# Substitutions in a minibinder against a HerA barrel domain-containing protein

The target was a helicase HerA barrel domain-containing protein from Bacillota.

Target sequence: MPTHIGEVIESKTTQFICQATELHRAPDFGSFVQVQDEHCSIVGVVYNTTTVSSDPSRKPVAYGQTEDELRRQQPQIFQLLRTYFDVLVVGYYQNHQYCGFLPPQPSRIHSFVQQCSDGQYKEISQNINYISAILSSGCECTDELVAALIRNCSRYHDDATEYQRRVGSELRRLLAADYERFKTIIRRVRQ

Starting binder sequence: MKISKEKFKAIAEEARKEVKERGGSPEDIEDVDFILNMIIDDDVEEGNTPEEIVEDVLKILGIER

The predicted pose of the binder on its target:
């Protein structure tokens, strides 16, 4: 039974792209993943997932059939599909200690990727630098990503309300007088 | 938290009253405690009065005078 959920197919210091091990089975938006590596395990957050044909000349069309009907009648169309997920790098483990800044080297192509454990969520999220990393990344949907990650990380802290006070202070500092953006993020965290 | 739970609840109640009086939505009212939790320690450290803290909540909600 494989312990990895994806494999790096494109890599740079600030982000990497994985092919998911199973079609439609990427990690959730706003979840932490880590790259398996001998010397440092790069940690990132999933911010986008795409399922596309591996053949750009044969894009999917609407058949008007259920998935079960399609698998019986045209199974070959699923063989062309690939699920990819995009990961923003937020830190790395070195000597079993989490560092909340960019690693010295990017992940290696073909490296296996796995979800972070519950204990790792707590360790990683004690450092709230992921908020500024996301907001400054230029990625799509940064406000949604920050909200999802705050919501996800809160569950791993004994006092989630206290954690959210720390996070709120940092958000307020980073967003300054952009009250509408602050409200929008906060409402999403609450859900 | 840098304020007592009793004082927090009093500020939250006053903010909810102001949301209603200024025509805010039920969703705005539901947001009050959450917003206050996220800003309260900073506002207390800055020496803001309860009235000023209520106004900060209302600013974030977009319900100013």

All structures were computer models, and all effects on binding were predicted from them rather than measured.

## Helix 2 of the binder

Trial 1 changed methionine 38 to leucine in the starting design, which served as the baseline. The methionine, in helix 2, lay against target Gln164, Gly168 and Ile186. When this substitution was introduced, predicted binding weakened. Leucine kept those neighbors and also reached target Phe182, while binder Asp41 ended up near the like-charged target Glu162. Lost contacts could not explain the result; the branched leucine may have fitted less comfortably than the flexible methionine.

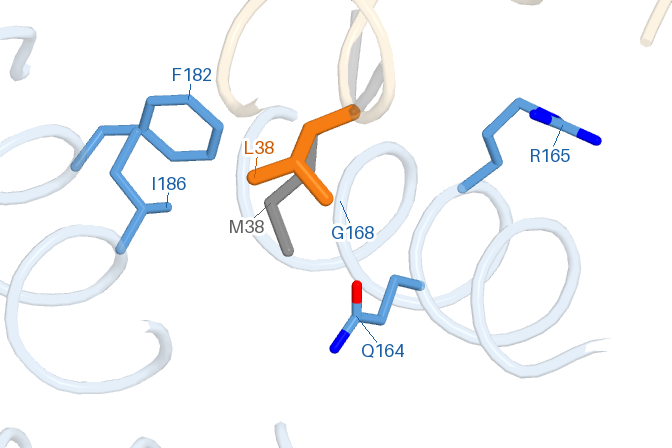
Methionine 38 to leucine, with the old side chain in gray, the new one in orange, and target Gln164, Arg165, Gly168, Phe182 and Ile186 in blue. The close-ups each come from a single predicted structure, whose polar contacts are dashed; the text counts only contacts that most of the models share.

Trial 2 combined aspartate 31 to glutamine, asparagine 37 to glutamine and methionine 38 to valine. Besides the packing of Met38, these positions supplied salt bridges from Asp31 to target Arg187 and Arg190, and hydrogen bonds from Asn37 to target Arg165 and the Thr161 backbone. In silico, affinity fell far below the baseline. The glutamines merely rested against target Arg190 and Arg165, and valine met target Arg165 and Phe182 but left Gln164. The lost polar bonds probably contributed, although no substitution could be singled out.

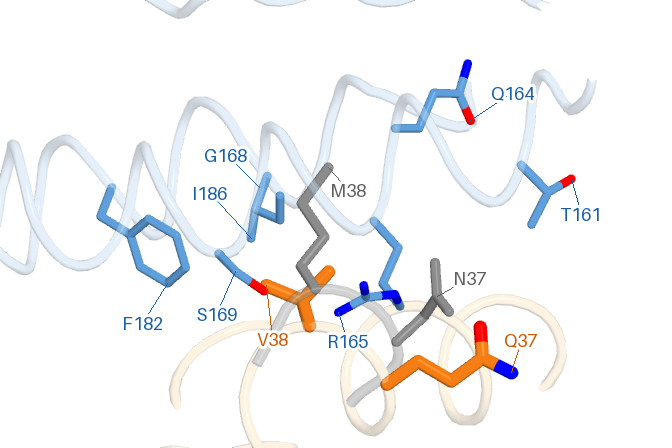
Methionine 38 to valine and asparagine 37 to glutamine, near target Thr161, Gln164, Arg165, Gly168 and Ile186.

Trial 3 changed glutamate 14 to methionine, phenylalanine 34 to glutamine and aspartate 43 to alanine. Glu14, in helix 1, had no stable target contact; Phe34 covered target Gln164, Ile186, Val189 and Arg190; and Asp43 formed a salt bridge with target Arg172. The combination was expected to weaken binding greatly. Gln34 hydrogen-bonded to Gln164 and touched Ile186 but gave up the other neighbors, while Met14 and Ala43 did not engage the target. Reduced hydrophobic coverage and the missing salt bridge were both plausible causes.

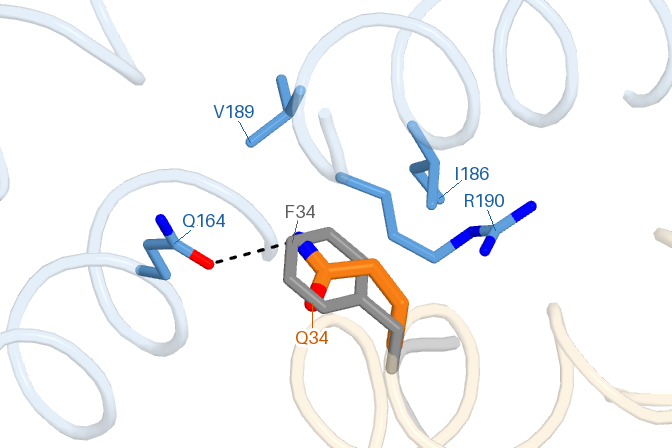
Phenylalanine 34 to glutamine, with target Gln164, Ile186, Val189 and Arg190.

Trial 4 changed asparagine 37 to aspartate, replacing the amide that bonded to target Arg165 and the Thr161 backbone. When this change was made, modelled binding weakened. Asp37 formed a salt bridge with Arg165 but lost the backbone bond. Asparagine can donate a hydrogen bond and a charged aspartate side chain cannot, so the new charge pair apparently did not repay that loss.

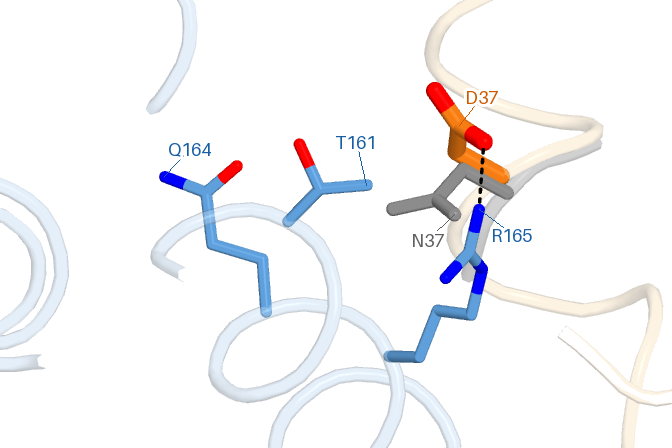
Asparagine 37 to aspartate, with target Thr161, Gln164 and Arg165.

Trial 5 changed aspartate 41 to tryptophan, at a position that had formed a salt bridge with target Arg165. The variant's computed affinity declined sharply. Tryptophan spread across target Glu162, Arg165 and Arg166, and binder Met1 lost touch with Arg165. This charged patch seemed better served by a complementary charge than by a broad aromatic ring.

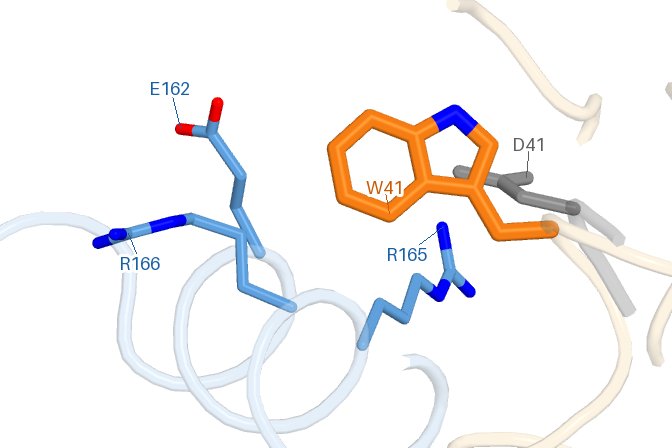
Aspartate 41 to tryptophan, with target Glu162, Arg165 and Arg166.

Trial 6 changed glutamate 30 to arginine; the glutamate had paired with target Arg190. The substitution was expected to leave binding about as it was, and it was not kept. Arg30 placed a positive charge near Arg190 with no evident penalty, perhaps because binder Asp31 still paired with that arginine.

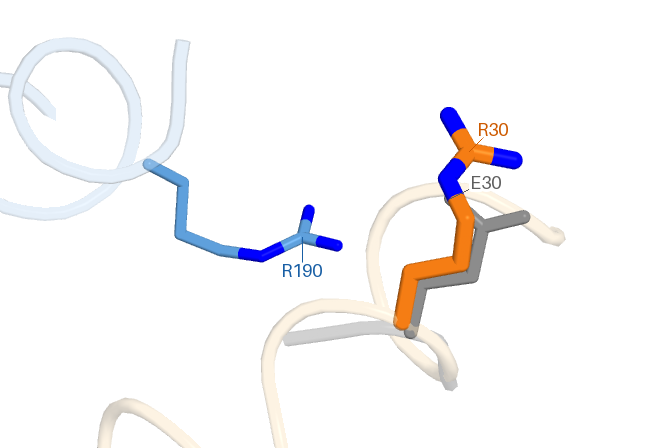
Glutamate 30 to arginine, beside target Arg190.

Trial 7 changed glutamate 27 to aspartate. Glu27 had leaned on target Arg187 and formed a salt bridge with it. When the shorter acid was introduced, predicted binding was essentially unchanged, and the baseline stood. Asp27 only grazed Arg187, suggesting that the bridge was dispensable while binder Asp28 and Asp31 engaged the same residue.

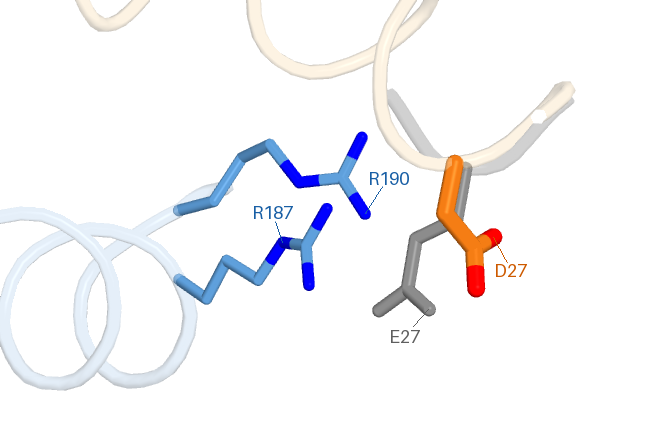
Glutamate 27 to aspartate, with target Arg187 and Arg190.

Trial 8 changed aspartate 43 to glycine, at the position paired with target Arg172. In silico, affinity dropped steeply. Glycine made no lasting target contact, binder Met1 left target Arg165, and binder Asp41 approached target Glu162. As with alanine in trial 3, the lost salt bridge was a likely factor, and glycine may also have loosened the helix.

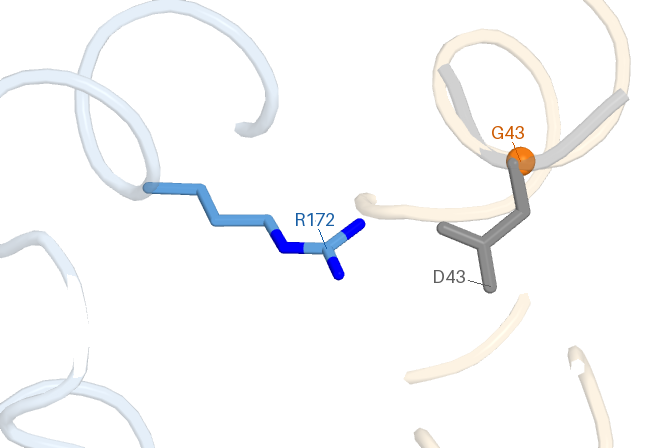
Aspartate 43 to glycine, beside target Arg172.

## Helices 2 and 3 and the adjoining loops

Trial 9 combined aspartate 42 to proline, lysine 59 to aspartate and glycine 62 to glutamate. Asp42, in helix 2, had hydrogen-bonded to target Ser169; Lys59, in helix 3, had rested on target Tyr179; and Gly62, in the following loop, had no stable partner. Together they were expected to improve binding, and the variant became the baseline.

The binder shifted on the target. Asp59 formed salt bridges with target Lys183 and Arg187 and a backbone hydrogen bond to Arg187, despite lying near target Glu180. Glu62 also lay against Arg187, and Pro42 touched target Arg165. Elsewhere, binder Asp28 paired with target Arg190 and binder Asn37 bonded to target Gln164, while binder Glu27 left Arg187. Bringing acids to this basic surface was a plausible source of the gain, but the substitutions were not tested separately.

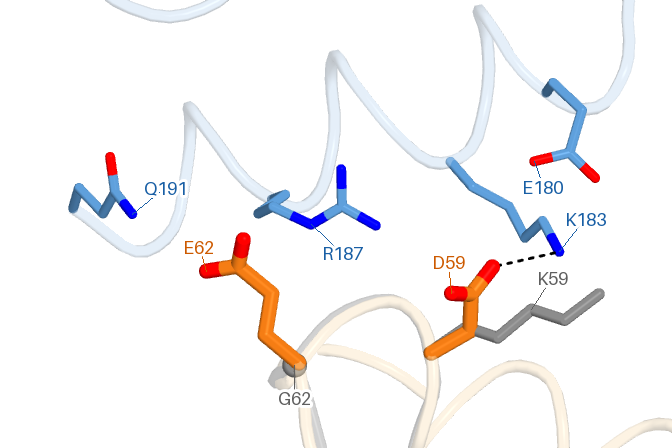
Lysine 59 to aspartate and glycine 62 to glutamate, with the old binder overlaid on the new pose, near target Glu180, Lys183, Arg187 and Gln191.

Trial 10 changed aspartate 28 to glutamine, methionine 38 to leucine and aspartate 56 to glutamate. In the shifted pose, Asp28 paired with target Arg190, Met38 kept its original neighbors, and Asp56, in helix 3, bonded to target Tyr179 and Lys183. When the substitutions were introduced, predicted binding weakened greatly. Gln28 disengaged, Leu38 lost target Gly168, and Glu56 formed its salt bridge with target Arg172 instead of Lys183. Binder Asp59 also lost its bridge to target Arg187. Any of these disturbances could have contributed.

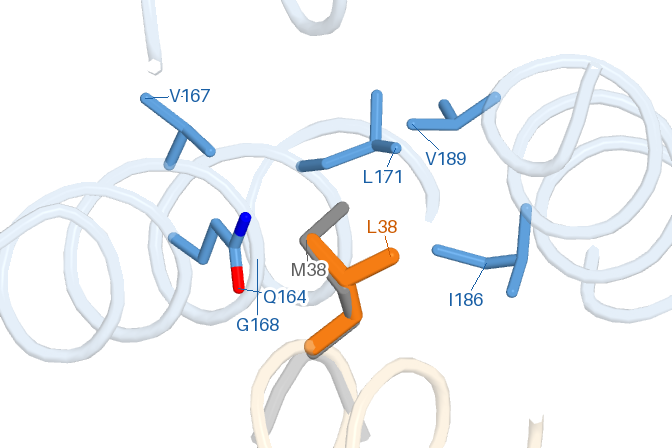
Methionine 38 to leucine, with target Gln164, Val167, Gly168, Leu171, Ile186 and Val189.

Trial 11 combined phenylalanine 34 to leucine, methionine 38 to leucine and asparagine 48 to phenylalanine. Phe34 had touched target Gln164, Val189 and Arg190; Met38 had touched target Gln164, Gly168 and Ile186; and the loop residue Asn48 had brushed target Arg172 and Tyr179. Computed affinity was on par with the baseline, which was retained. Leu34 kept the phenylalanine's neighbors, Leu38 traded Gly168 for Val189, and Phe48 settled against Arg172 and Tyr179. Binder Ile35 and Ile39 also reached Ile186. The added packing may have offset a cost at position 38.

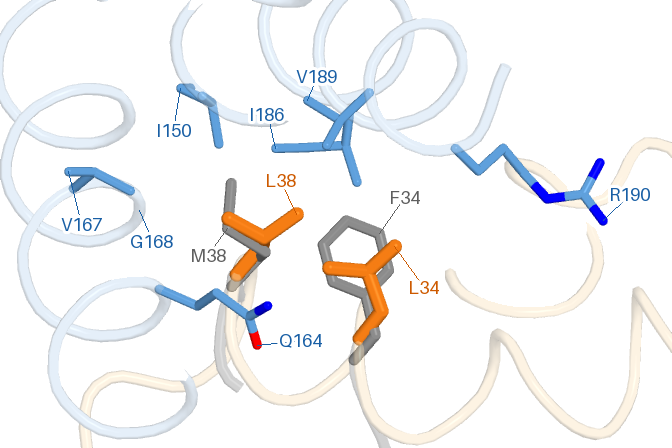
Methionine 38 to leucine and phenylalanine 34 to leucine, near target Gln164, Gly168, Ile186, Val189 and Arg190.

Trial 12 changed glutamate 46 to tryptophan in helix 2, where the glutamate had formed a salt bridge with target Arg172. This was expected to weaken binding. Tryptophan lay against the arginine but could not balance its charge. As at binder position 41, aromatic bulk appeared a poor replacement for an ion pair.

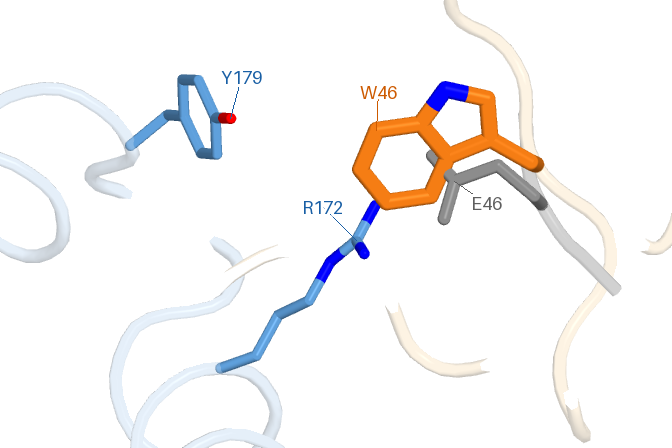
Glutamate 46 to tryptophan, with target Arg172 and Tyr179.

Trial 13 changed leucine 61 to aspartate in helix 3, where the leucine had rested against target Arg190. When the acid was introduced, modelled binding weakened. Asp61 did form a salt bridge with Arg190, but binder Asp28 already provided one. Another charge there may have been worth less than the nonpolar packing it displaced.

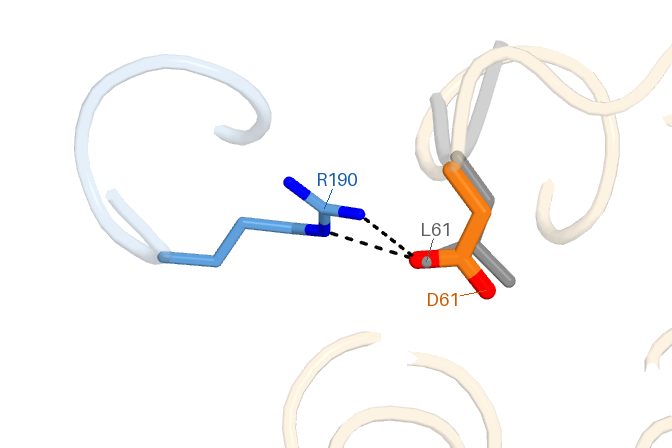
Leucine 61 to aspartate, beside target Arg190.

Trial 14 changed serine 25 to threonine at a loop position with no consistent target contact. In silico, affinity roughly matched the baseline, and the substitution was not carried forward. Threonine likewise stayed clear of the target, which probably explained the neutral result.

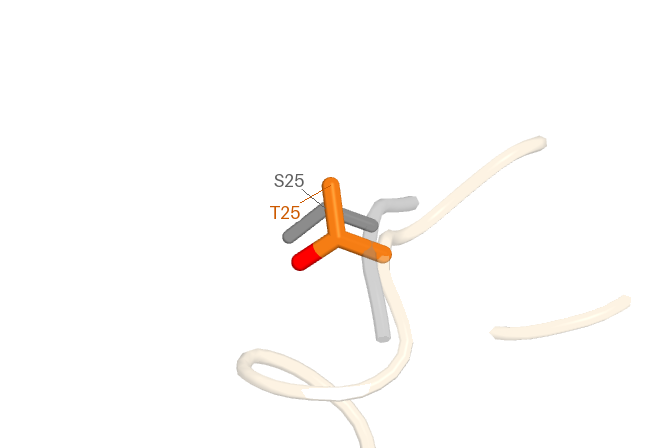
Serine 25 to threonine, with no target residue close enough to be drawn.

Trial 15 changed aspartate 56 to histidine. Asp56 had lain against target Tyr179 and Lys183, with a hydrogen bond to the former and a salt bridge to the latter. The substitution was expected to improve binding, and it joined the baseline. His56 only skimmed Tyr179, so its own contacts did not explain the gain.

Elsewhere, binder Phe34 reached target Ile186, binder Met38 reached target Val167, and binder Asp41 exchanged a hydrogen bond to target Ser169 for a salt bridge with target Arg165. Binder Asp59 no longer sat close to target Glu180. The benefit may therefore have come from better seating of the surrounding interface.

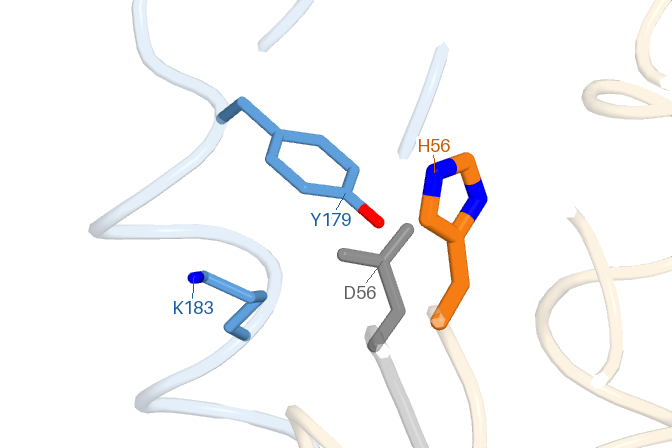
Aspartate 56 to histidine, with target Tyr179 and Lys183.

## The nonpolar center of the interface

Trial 16 changed methionine 38 to leucine in this baseline, where the methionine touched target Gln164, Val167, Gly168 and Ile186. When leucine was introduced, predicted binding weakened greatly. Leu38 gained a backbone hydrogen bond to target Arg172 but lost Val167 and Gly168. Binder Phe34 also left Ile186, and binder Asp41 lost its bridge to target Arg165. With trial 1, this suggested that the longer, unbranched methionine suited the site better, and that its fit influenced neighboring contacts.

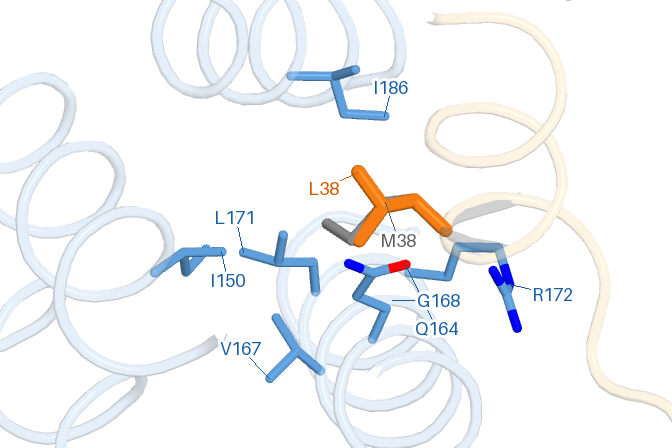
Methionine 38 to leucine, near target Gln164, Val167, Gly168, Arg172 and Ile186.

Trial 17 combined isoleucine 35 to valine, methionine 38 to leucine and histidine 56 to glutamate. Ile35 and His56 had made only glancing contact with target Ile186 and Tyr179, respectively, and Met38 sat as just described. Computed affinity declined far below the baseline. Val35 had no stable partner, and Leu38 again missed target Val167 and Gly168, although Glu56 bonded to target Arg172 and Tyr179. The losses resembled those of trial 16, so the leucine may have been sufficient cause; the effects of the other substitutions remained unresolved.

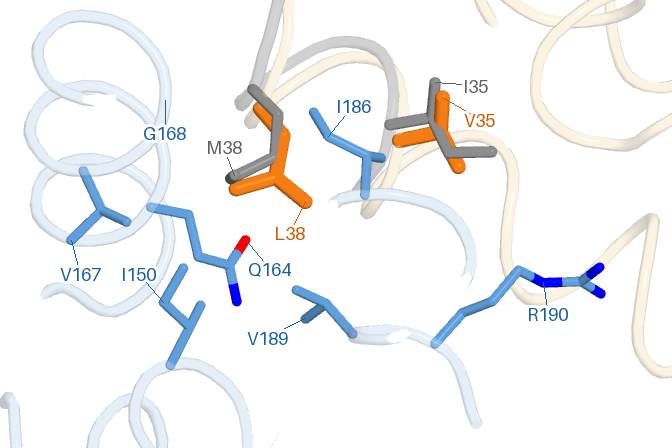
Methionine 38 to leucine and isoleucine 35 to valine, near target Gln164, Val167, Gly168, Ile186 and Val189.

## The interface as a whole

The best design by prediction came from trial 15. It carried aspartate 42 to proline, aspartate 56 to histidine, lysine 59 to aspartate and glycine 62 to glutamate. It was expected to bind better than the starting design, and its interface was modelled with confidence.

Final binder sequence: MKISKEKFKAIAEEARKEVKERGGSPEDIEDVDFILNMIIDPDVEEGNTPEEIVEHVLDILEIER

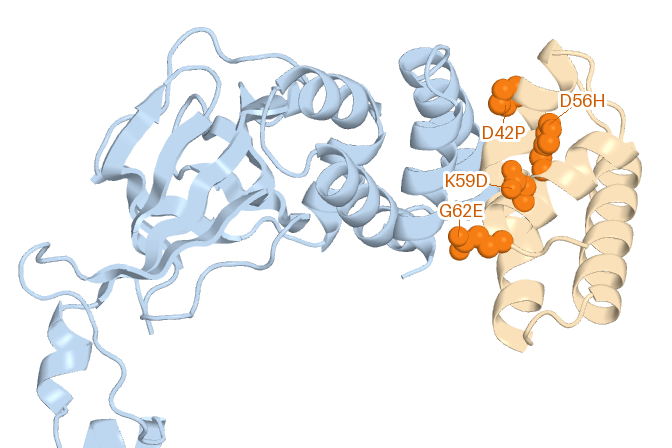
The final complex, with the target in pale blue, the binder in pale orange, and side chains that differ from the start as orange spheres.

The predictions favored a nonpolar center bordered by acids. Methionine was preferred at binder position 38, against target Gln164, Val167, Gly168 and Ile186. Binder position 34 appeared to need a large hydrophobic side chain over target Val189 and Arg190. Binder Ile39, Ile60 and Leu61 extended the packing to target Phe182, Lys183, Ile186 and Arg190, and asparagine was favored over aspartate for the polar contacts of binder position 37.

Around this center, the favored design paired binder Asp41 with target Arg165, binder Asp28 and Asp31 with target Arg190, and binder Asp59 with target Lys183 and Arg187. Target Arg172 appeared to want an acid in either pose, supplied first by binder Asp43 and later by Glu46. Histidine was preferred to aspartate at binder position 56, while positions 25, 27 and 30 tolerated the changes tried.

The predictions argued against branched side chains at binder position 38, although leucine was tolerated in one combination, and against replacing the acids at positions 41, 43 or 46 with the bulky or tiny residues tried. They also gave no reason to pursue salt bridges for their own sake: new ones at binder positions 37 and 61 displaced hydrogen bonding or packing and weakened predicted binding.